The surface that the binder covers on this target, an LRAT domain-containing protein from Acinetobacter wuhouensis, is built largely from loops, with adjoining pieces of strand and helix. It mixes exposed hydrophobic side chains with polar and charged groups. The binder is a helical minibinder of 81 residues. All structures and binding outcomes here are computational predictions, not experimental measurements.

Target sequence: MLDHVTLKAGSALKHSLKDKVKPRVGSVVFCRLGLNQVEHTGIYVGYNKIIHLEGDGHVRTVSPEVFLARLGGFNKITAHSIYVACKNGKPIHSSKAAMKAKIYGAHKTNYALFSNNCHKFSSGCVTGNRDNKDSFFSLLESTLKQNHYGLTEWKIWDL

Starting binder sequence: DKEFQKKVNRSMVLQTILMVLQQRAIKNGGKPADAFGIDLSKLTYADFTPEELAEARKLFPDFQKAFDAYLEEQRQEQQQQ

Modelled complex:
């Protein structure tokens, strides 16, 4: 199950087979940073906007293009994709997660609560638990599967 | 299963290293994005100060064990080339 998010050949094949989706309000999304080495997550909040915790500790609202570009200049050199959390092939909707992302984004102290960690931020939005231990992508995925969120796979965002 | 665990371990190690390098960039007056251009696969213990390795263990308590395993995997992969 976790292998699905790291398989590059599967992503290319899914692209050619109409496996692309558009996120729903509250969908967790991710991209890979820099040289495709590290996952980075955020929350889609509608209106073509993502809220995420950046490496400088600030929670920002960005477009999908800036989400890719703000994470490193190498995004334009490599064929990076944004992946959308899905349940049984459909993008996950969560008004709770989107509302939490907006609330946490409005408070200057929220980055301290998440230990400057984008996965803890994303988990906090979905679960409501600011003190969660989901500091790594694999831990976040486990939480998203076991929570009412219901993650079963990731699909490429049809930008 | 063993390939899956290797991928999870590599992901956790690389994320920890990147966080440490982002902190280094900020301390040096730069930006977190400055760390994105570094090829993390070429880094070893010699590329970090004791303070940075201590920070890595704070972020990831099992970091030393995980980094040792990662470096051994990197060594084996390079020898197959």
């Amino acid at each position: 199950m976790l292998d699905h998010v790291t398989l590059k050949a599967g992503s290319a094949l899914k692209h050619s087979l109409k496996d692309k989706v558009k996120p729903r309000v509250g969908s967790v999304v991710f991209c890979r940073l820099g040289l495709n080495q590290v996952e980075h997550t955020g929350i889609y909040v509608g209106y073509n906007k993502i809220i995420h915790l950046e490496g400088d500790g600030h929670v920002r609202t960005v477009s999908p293009e800036v989400f890719l570009a703000r994470l490193g200049g190498f995004n334009k050199i490599t064929a990076h994709s944004i992946y959308v959390a899905c349940k049984n092939g459909k993008p996950i909707h969560s008004s709770k997660a989107a509302m939490k992302a907006k609330i946490y984004g409005a408070h200057k102290t929220n980055y301290a609560l998440f230990s400057n960690n984008c996965h803890k931020f994303s988990s906090g939005c979905v679960t409501g638990n600011r003190d969660n231990k989901d500091s790594f992508f694999s831990l976040l995925e486990s939480t998203l599967k076991q929570n009412h969120y219901g993650l079963t796979e990731w699909k490429i965002w049809d930008l | 299963d063993k390939e899956f665990q290797k991928k999870v371990n590599r992901s956790m190690v690389l994320q920890t290293i990147l966080m440490v390098l982002q902190q280094r960039a900020i301390k040096n007056g730069g930006k977190p994005a400055d760390a994105f251009g570094i090829d993390l696969s070429k880094l070893t213990y010699a590329d970090f100060t004791p303070e940075e390795l201590a920070e890595a263990r704070k972020l990831f308590p099992d970091f030393q064990k995980a980094f040792d395993a990662y470096l051994e995997e990197q060594r084996q992969e390079q020898q197959q080339q």

In the starting model, the binder's first helix runs past target Val38, Glu39, Phe136 and Ser138, and its second helix meets target Leu33, Gly55, Asp56 and Leu71. Each candidate adds mutations to the running best, initially this starting design, and is compared with it.

## Candidate 1: positions 7 and 38

Mutating Lys7 to Arg and Ile38 to Ser is expected to reduce affinity. Lys7, in the first helix, only grazes target Thr6, while Ile38, in a loop, brushes target Leu35 and Gln37. Neither replacement holds a steady contact. Such faint interactions explain little of the result, and the starting design remains the running best.

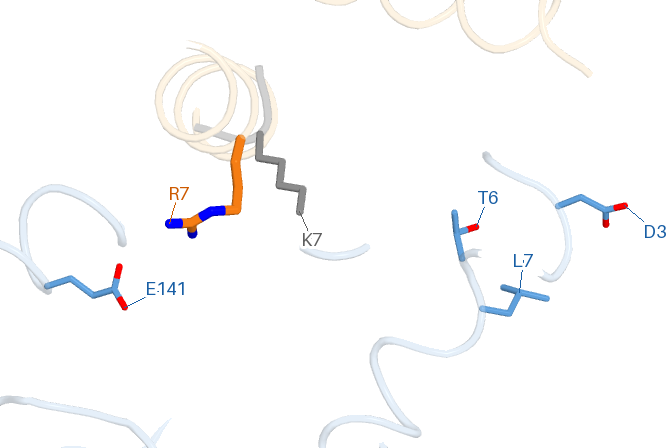
Lys7 to Arg near target Thr6 and Glu141, with the old side chain in gray, the new one in orange and target residues in blue. In every panel, a dashed line is a polar contact in that particular model; the description keeps to bonds found in a majority of the models.

## Candidate 2: positions 36 and 59

The calculation favors Phe36 to Tyr together with Leu59 to Phe. In the second helix, Phe36 lies against target Leu33, Leu71 and Gly72. Tyrosine keeps both leucine contacts and adds packing and a hydrogen bond with target Arg70. In the third helix, Leu59 hardly reaches target Phe136, whereas phenylalanine rests against both it and Ser135.

Either gain could matter, since one adds a polar partner and the other probably buries more hydrophobic surface. Both mutations enter the running best.

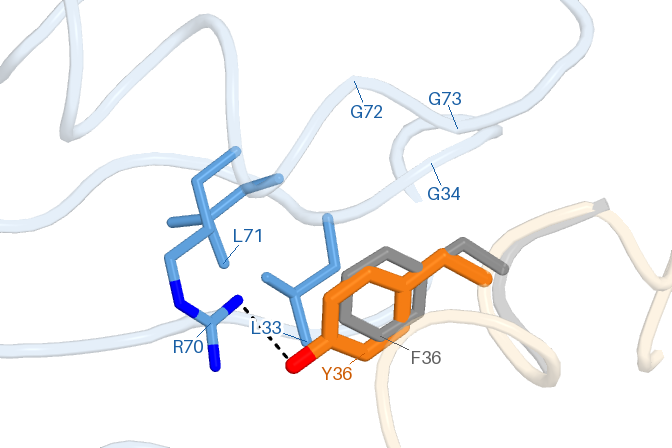
Phe36 to Tyr beside target Leu33, Arg70 and Leu71.

## Candidate 3: positions 40 and 59

Leu40 to Met with Phe59 to His is expected to reduce affinity sharply. The loop residue Leu40 touches target Gln37 and hydrogen-bonds to it through its backbone. Methionine retains neither interaction, and neighboring Asp39 loses its own bond to Gln37. His59 leaves target Ser135 and Phe136 for Phe114, perhaps because its smaller, more polar ring suits that patch poorly. Two regions lose their hold at once, and the pair is discarded.

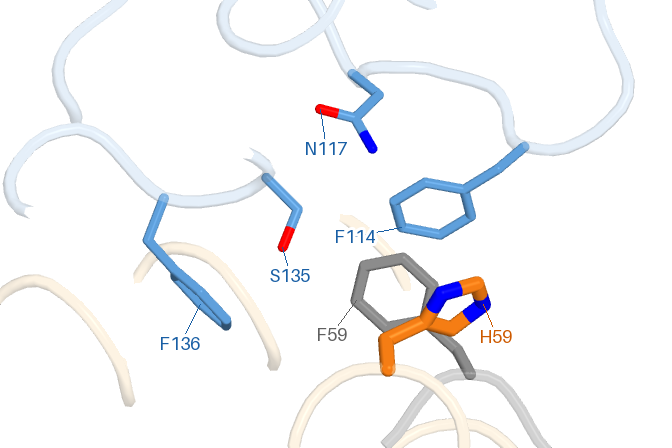
Phe59 to His among target Phe114, Ser135 and Phe136.

## Candidate 4: positions 14 and 36

Leu14 to Asn plus Tyr36 to Glu is disfavored by the calculation. Asn14 turns a marginal first-helix contact into packing and a hydrogen bond with the backbone of target Gln37. Glu36, however, keeps only target Leu71, giving up Leu33 and Arg70, and binder Val8 slips off target Ser138. A carboxylate might seem a natural partner for arginine, but no such pairing appears. The running best is unchanged.

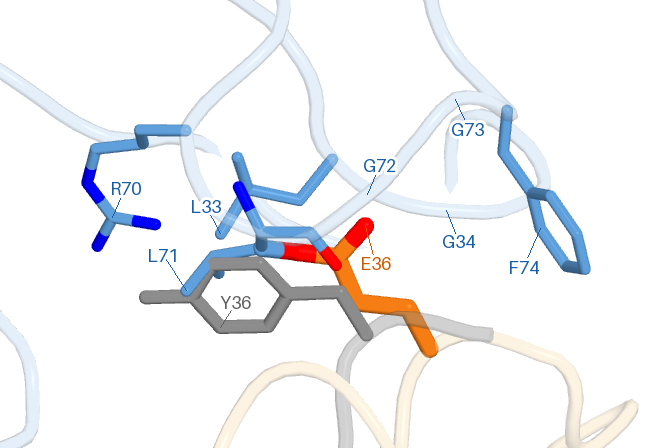
Tyr36 to Glu near target Leu33, Arg70 and Leu71.

## Candidate 5: positions 32 and 39

Changing Pro32 to His and Asp39 to Phe leaves predicted affinity about the same. His32, in the second helix, preserves proline's contacts with target Gly55 and Asp56 and adds a hydrogen bond to Glu54. Phe39 trades target Leu35 and Gln37 for Val38. The binder shifts, gaining contacts such as Leu40 with target Phe74 but losing others, including Leu18 with target Val38. These exchanges appear to cancel, and neither mutation is kept.

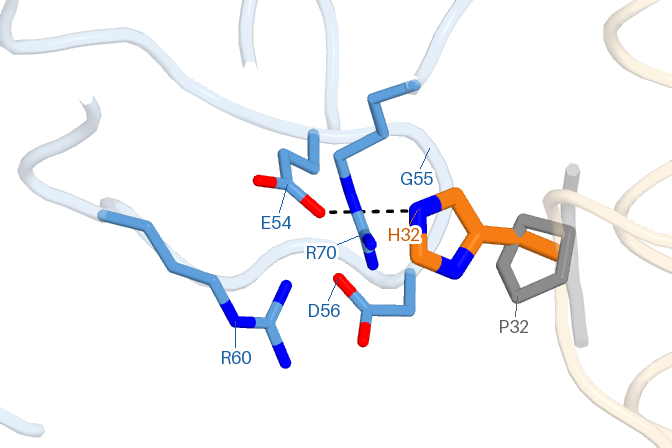
Pro32 to His beside target Glu54, Gly55 and Asp56.

## Candidate 6: positions 36 and 59

Tyr36 to Asn, combined with a return of Phe59 to Leu, is strongly disfavored by the calculation. No reliable pose emerges, so the new contacts are unknown. The mutations remove one ring from target Leu33, Arg70 and Leu71 and another from target Ser135 and Phe136. Losing both together may leave too little to seat the binder, and the running best stands.

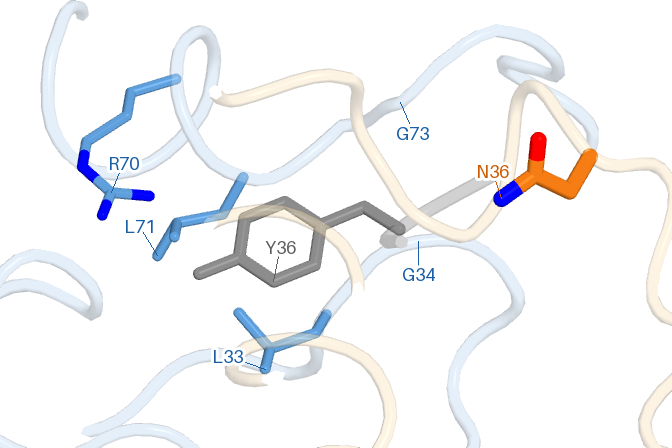
Tyr36 to Asn near target Leu33, Arg70 and Leu71, with the variant laid onto the earlier pose.

## Candidate 7: positions 12 and 59

Met12 to Lys with Phe59 to Tyr is expected to enhance affinity. Lys12, in the first helix, lies against target Phe136 as methionine does, plausibly using the hydrocarbon part of its side chain. Tyr59 also keeps Phe136, and exchanges packing on target Ser135 for a hydrogen bond to Asn117. Elsewhere, binder Ile26 gains contact with target Asp56.

Tyrosine offers both a ring and a hydroxyl where hydrophobic and polar groups adjoin, although its contribution cannot be separated from that of lysine. This candidate becomes the running best, carrying Lys12, Tyr36 and Tyr59.

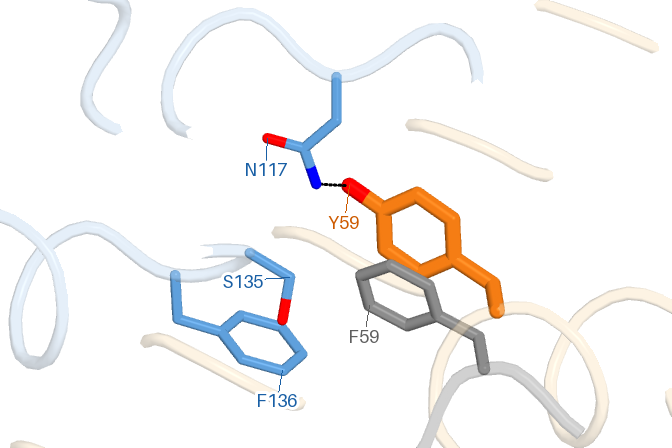
Phe59 to Tyr beside target Asn117, Ser135 and Phe136.

## Candidate 8: positions 26 and 59

A large drop in affinity is predicted for Ile26 to Lys with Tyr59 to His. Lysine could in principle pair with target Asp56, which Ile26 touches from the first helix, but the binder finds no dependable placement. Histidine is shorter than tyrosine and may be unable to span target Phe136 and Asn117. It also features in candidate 3, though never alone. Both mutations are dropped.

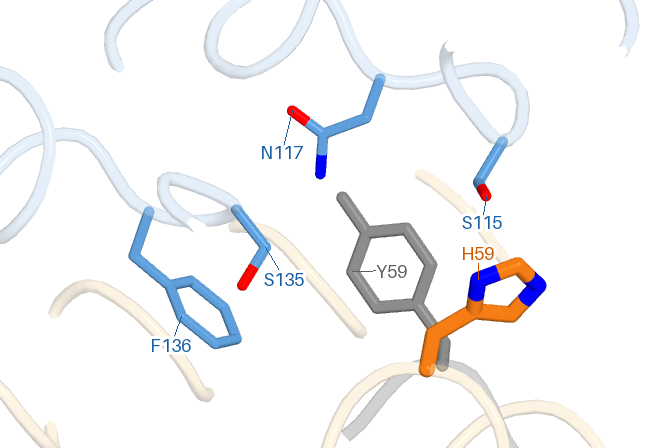
Tyr59 to His near target Asn117 and Phe136, with the variant superimposed on the earlier pose.

## Candidate 9: positions 11 and 59

The calculation strongly disfavors Ser11 to Asp with Tyr59 to Val. Ser11, in the first helix, hydrogen-bonds to target Glu39. Aspartate puts a negative charge beside that carboxylate, although it also bonds to target Ser138 and touches Phe136. Val59 has no steady partner, and the pose shifts, separating binder Gln15 from target Val38. Repulsion and the missing ring probably outweigh the new contacts, so the running best is retained.

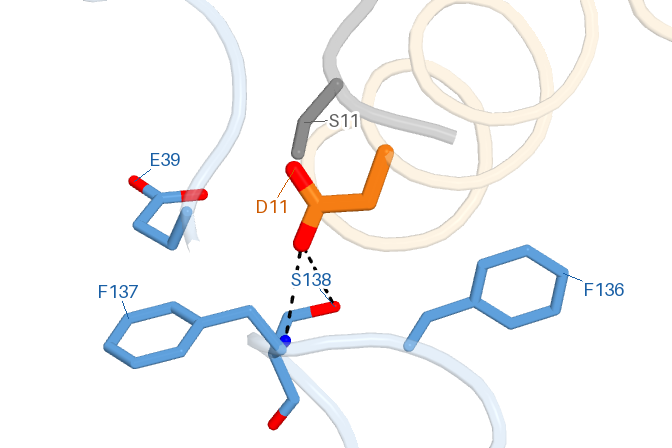
Ser11 to Asp beside target Glu39, Phe136 and Ser138.

## Candidate 10: positions 14 and 40

Leu14 to Val and Leu40 to Gln are together expected to reduce affinity. Position 14 only skims target Asn36 and Val38 with either residue. Leu40 rests on target Asn36 in the running best, and glutamine keeps that contact while adding a backbone hydrogen bond. Binder Ile38 and Tyr59 also gain bonds, but Ile26 leaves target Asp56. The contacts do not readily explain the decline, which shows that extra hydrogen bonds need not improve a prediction. The pair is set aside.

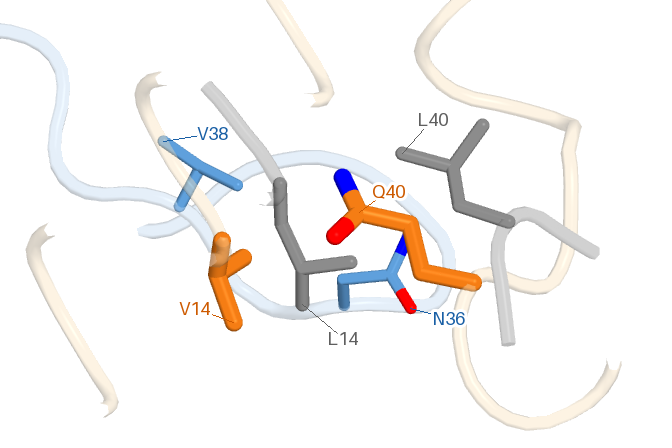
Leu40 to Gln and Leu14 to Val near target Asn36 and Val38.

## Candidate 11: positions 15 and 36

With Gln15 to Met and Tyr36 to Phe, predicted affinity falls steeply. Gln15, in the first helix, contacts target Val38 and Phe136 and hydrogen-bonds to the backbone of Ser135. Methionine lacks the amide and keeps only Phe136, while binder Val8 loses target Ser138. Phe36 covers the same target residues as Tyr36, whose bond to Arg70 is already absent from the running best. Position 15 is therefore the likelier cause, and neither mutation is adopted.

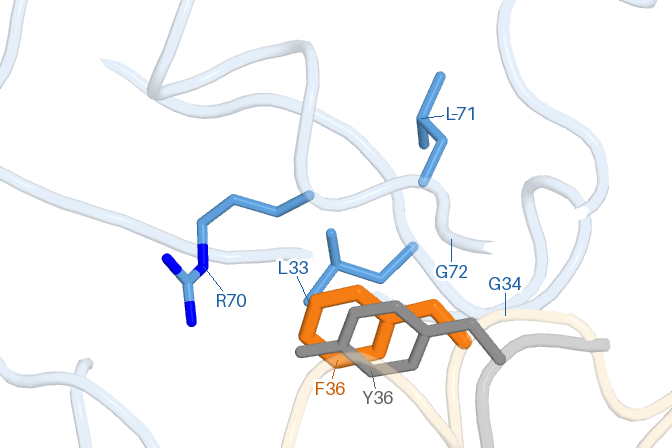
Tyr36 to Phe beside target Leu33, Arg70 and Leu71.

## Candidate 12: positions 11 and 16

Ser11 to Lys with Thr16 to Phe is heavily disfavored by the calculation. On paper, lysine complements target Glu39, and phenylalanine could extend threonine's slight contact with target Phe136. Yet the complex cannot be modelled with confidence. Two much larger side chains may crowd this face of the first helix, though either alone could be responsible. The running best keeps serine and threonine.

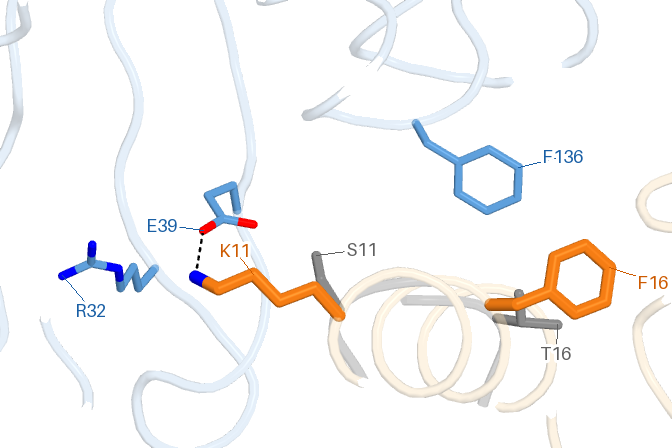
Ser11 to Lys and Thr16 to Phe near target Arg32, Glu39 and Phe136.

## Candidate 13: positions 18 and 36

Leu18 to Phe alongside Tyr36 to Asn is expected to leave affinity essentially unchanged. Asn36 gives up the ring's packing on target Leu33, Arg70 and Leu71, forming instead a backbone-to-backbone hydrogen bond with Leu35. Meanwhile, Phe18 in the first helix extends leucine's contact with target Val38 to include Leu33 and Gly34. One ring may thus compensate for another by covering Leu33 from a different position. With no net gain, the pair is not carried forward.

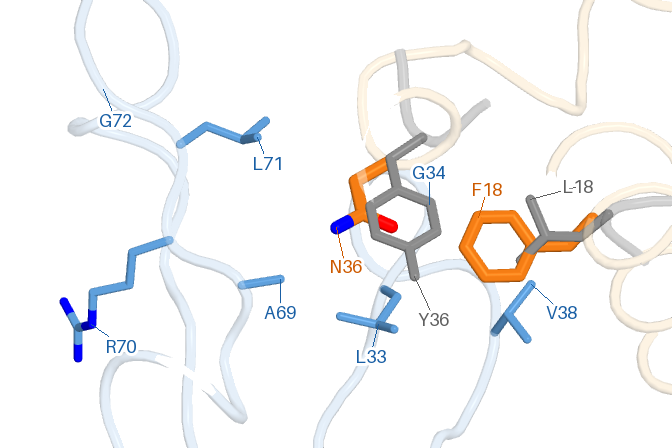
Tyr36 to Asn and Leu18 to Phe around target Leu33, Gly34, Val38 and Leu71.

## Candidate 14: positions 12 and 38

The calculation disfavors Lys12 to Val paired with Ile38 to Asn. Valine still touches target Phe136, and position 38 remains at the fringe of the target loop around Leu35. Binder Val8 loses target Ser138, possibly because a β-branched residue at position 12 suits the helix less well. The contacts give no firm explanation, and the running best stays.

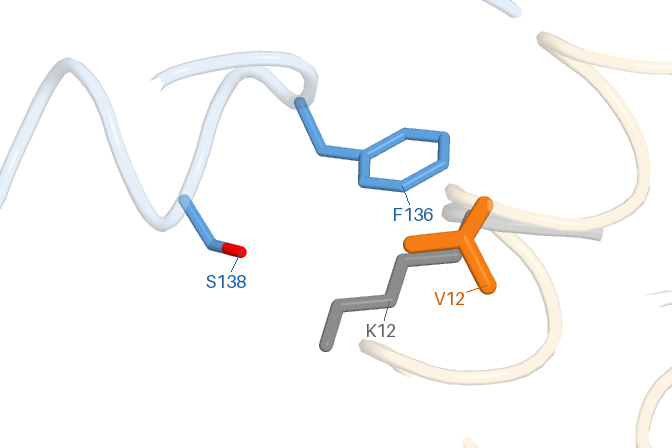
Lys12 to Val beside target Phe136 and Ser138.

## Candidate 15: positions 26 and 60

Lower affinity is expected from Ile26 to Thr with Phe60 to Leu. The shorter threonine no longer holds contact with target Asp56. Leu60, in a loop after the third helix, still meets target Phe136 but offers less surface than phenylalanine. Both mutations plausibly thin the packing, and both are left behind.

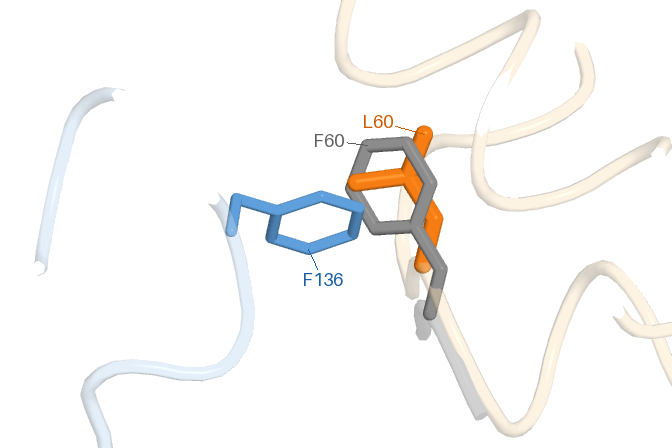
Phe60 to Leu against target Phe136.

## Candidate 16: positions 4 and 36

Phe4 to Leu with Tyr36 to Asn is expected to reduce affinity greatly. Position 4, early in the first helix, has no steady target contact before or after. Asn36 loses all of tyrosine's partners, and the binder shifts, pulling Pro32 off target Gly55 and Asp56 as Leu14 settles on target Gln37 and Val38. Unlike candidate 13, this design has no Phe18 to cover target Leu33, which may account for the difference. It is not retained.

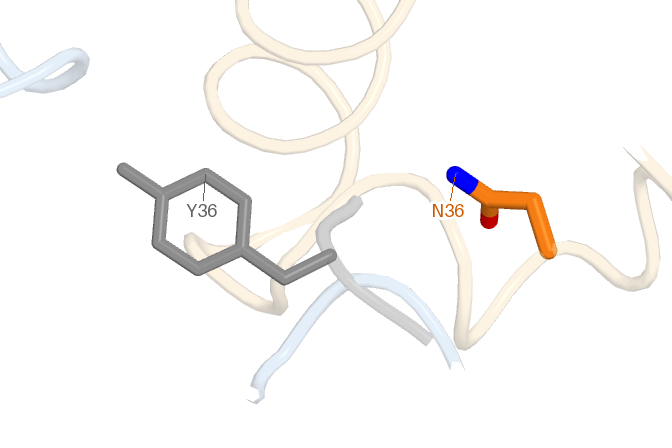
Tyr36 to Asn, with the old binder laid onto the new pose and no target residue close enough to draw.

## Candidate 17: positions 14 and 39

Leu14 to Phe plus Asp39 to Gly is strongly disfavored by the calculation. No trustworthy pose results. Leucine lies just within reach of target Asn36 and Val38, where a ring may not fit. Glycine removes the side chain that rests on target Leu35 and may loosen the binder's loop. Either explanation is possible, and the running best is unchanged.

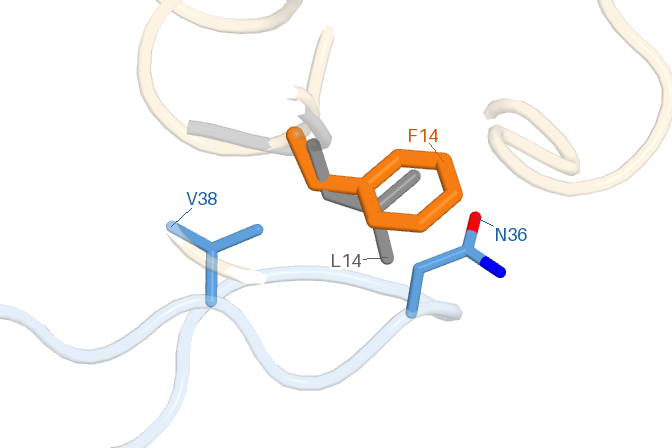
Leu14 to Phe near target Asn36 and Val38, with the variant placed on the earlier pose.

## Candidate 18: positions 15 and 38

Gln15 to Leu with Ile38 to Thr brings a severe predicted loss of affinity. The binder's placement becomes uncertain. Ile38 only brushes target Leu35 and Asn36, whereas Gln15 sits against target Val38 and Phe136 and bonds to the Ser135 backbone. Leucine, like methionine in candidate 11, cannot supply that hydrogen bond, suggesting that hydrophobic bulk is insufficient here. The mutations are not kept.

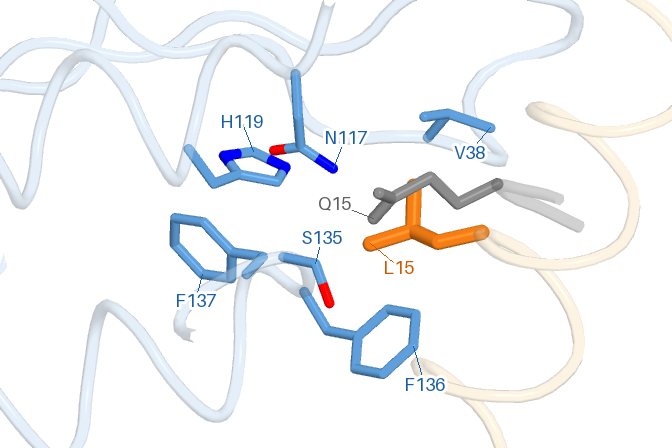
Gln15 to Leu among target Val38, Ser135 and Phe136, with the variant laid onto the earlier pose.

## The resulting design

Candidate 7 is the overall best, combining Met12 to Lys, Phe36 to Tyr and Leu59 to Tyr. Its interface is modelled with confidence, and it is strongly favored over the starting design by the calculation.

Final binder sequence: DKEFQKKVNRSKVLQTILMVLQQRAIKNGGKPADAYGIDLSKLTYADFTPEELAEARKYFPDFQKAFDAYLEEQRQEQQQQ

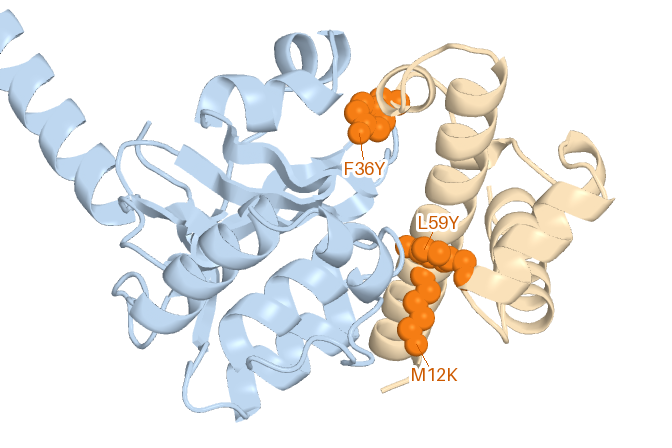
The final complex, with the target in pale blue, the binder in pale orange and side chains that differ from the start as orange spheres.

Because the mutations come in pairs, preferences at single positions remain inferences. The predictions favor surrounding target Phe136 with binder positions 12, 15, 59 and 60. Position 59 does best with a six-membered aromatic ring, particularly tyrosine, which also bonds to target Asn117. Phenylalanine suits position 60, and the long side chain of lysine suits position 12. Glutamine at 15 supplies an amide for the target Ser135 backbone, while a small, neutral serine at 11 partners target Glu39.

At target Leu33, Arg70 and Leu71, the predictions favor a ring at binder position 36, although Phe18 may partly substitute. Ile26 and Pro32 extend the packing to target Asp56. The calculations argue against acid or bulk at 11, purely hydrophobic replacements at 15, histidine or aliphatic residues at 59, and removing the ring at 36 while leaving target Leu33 uncovered.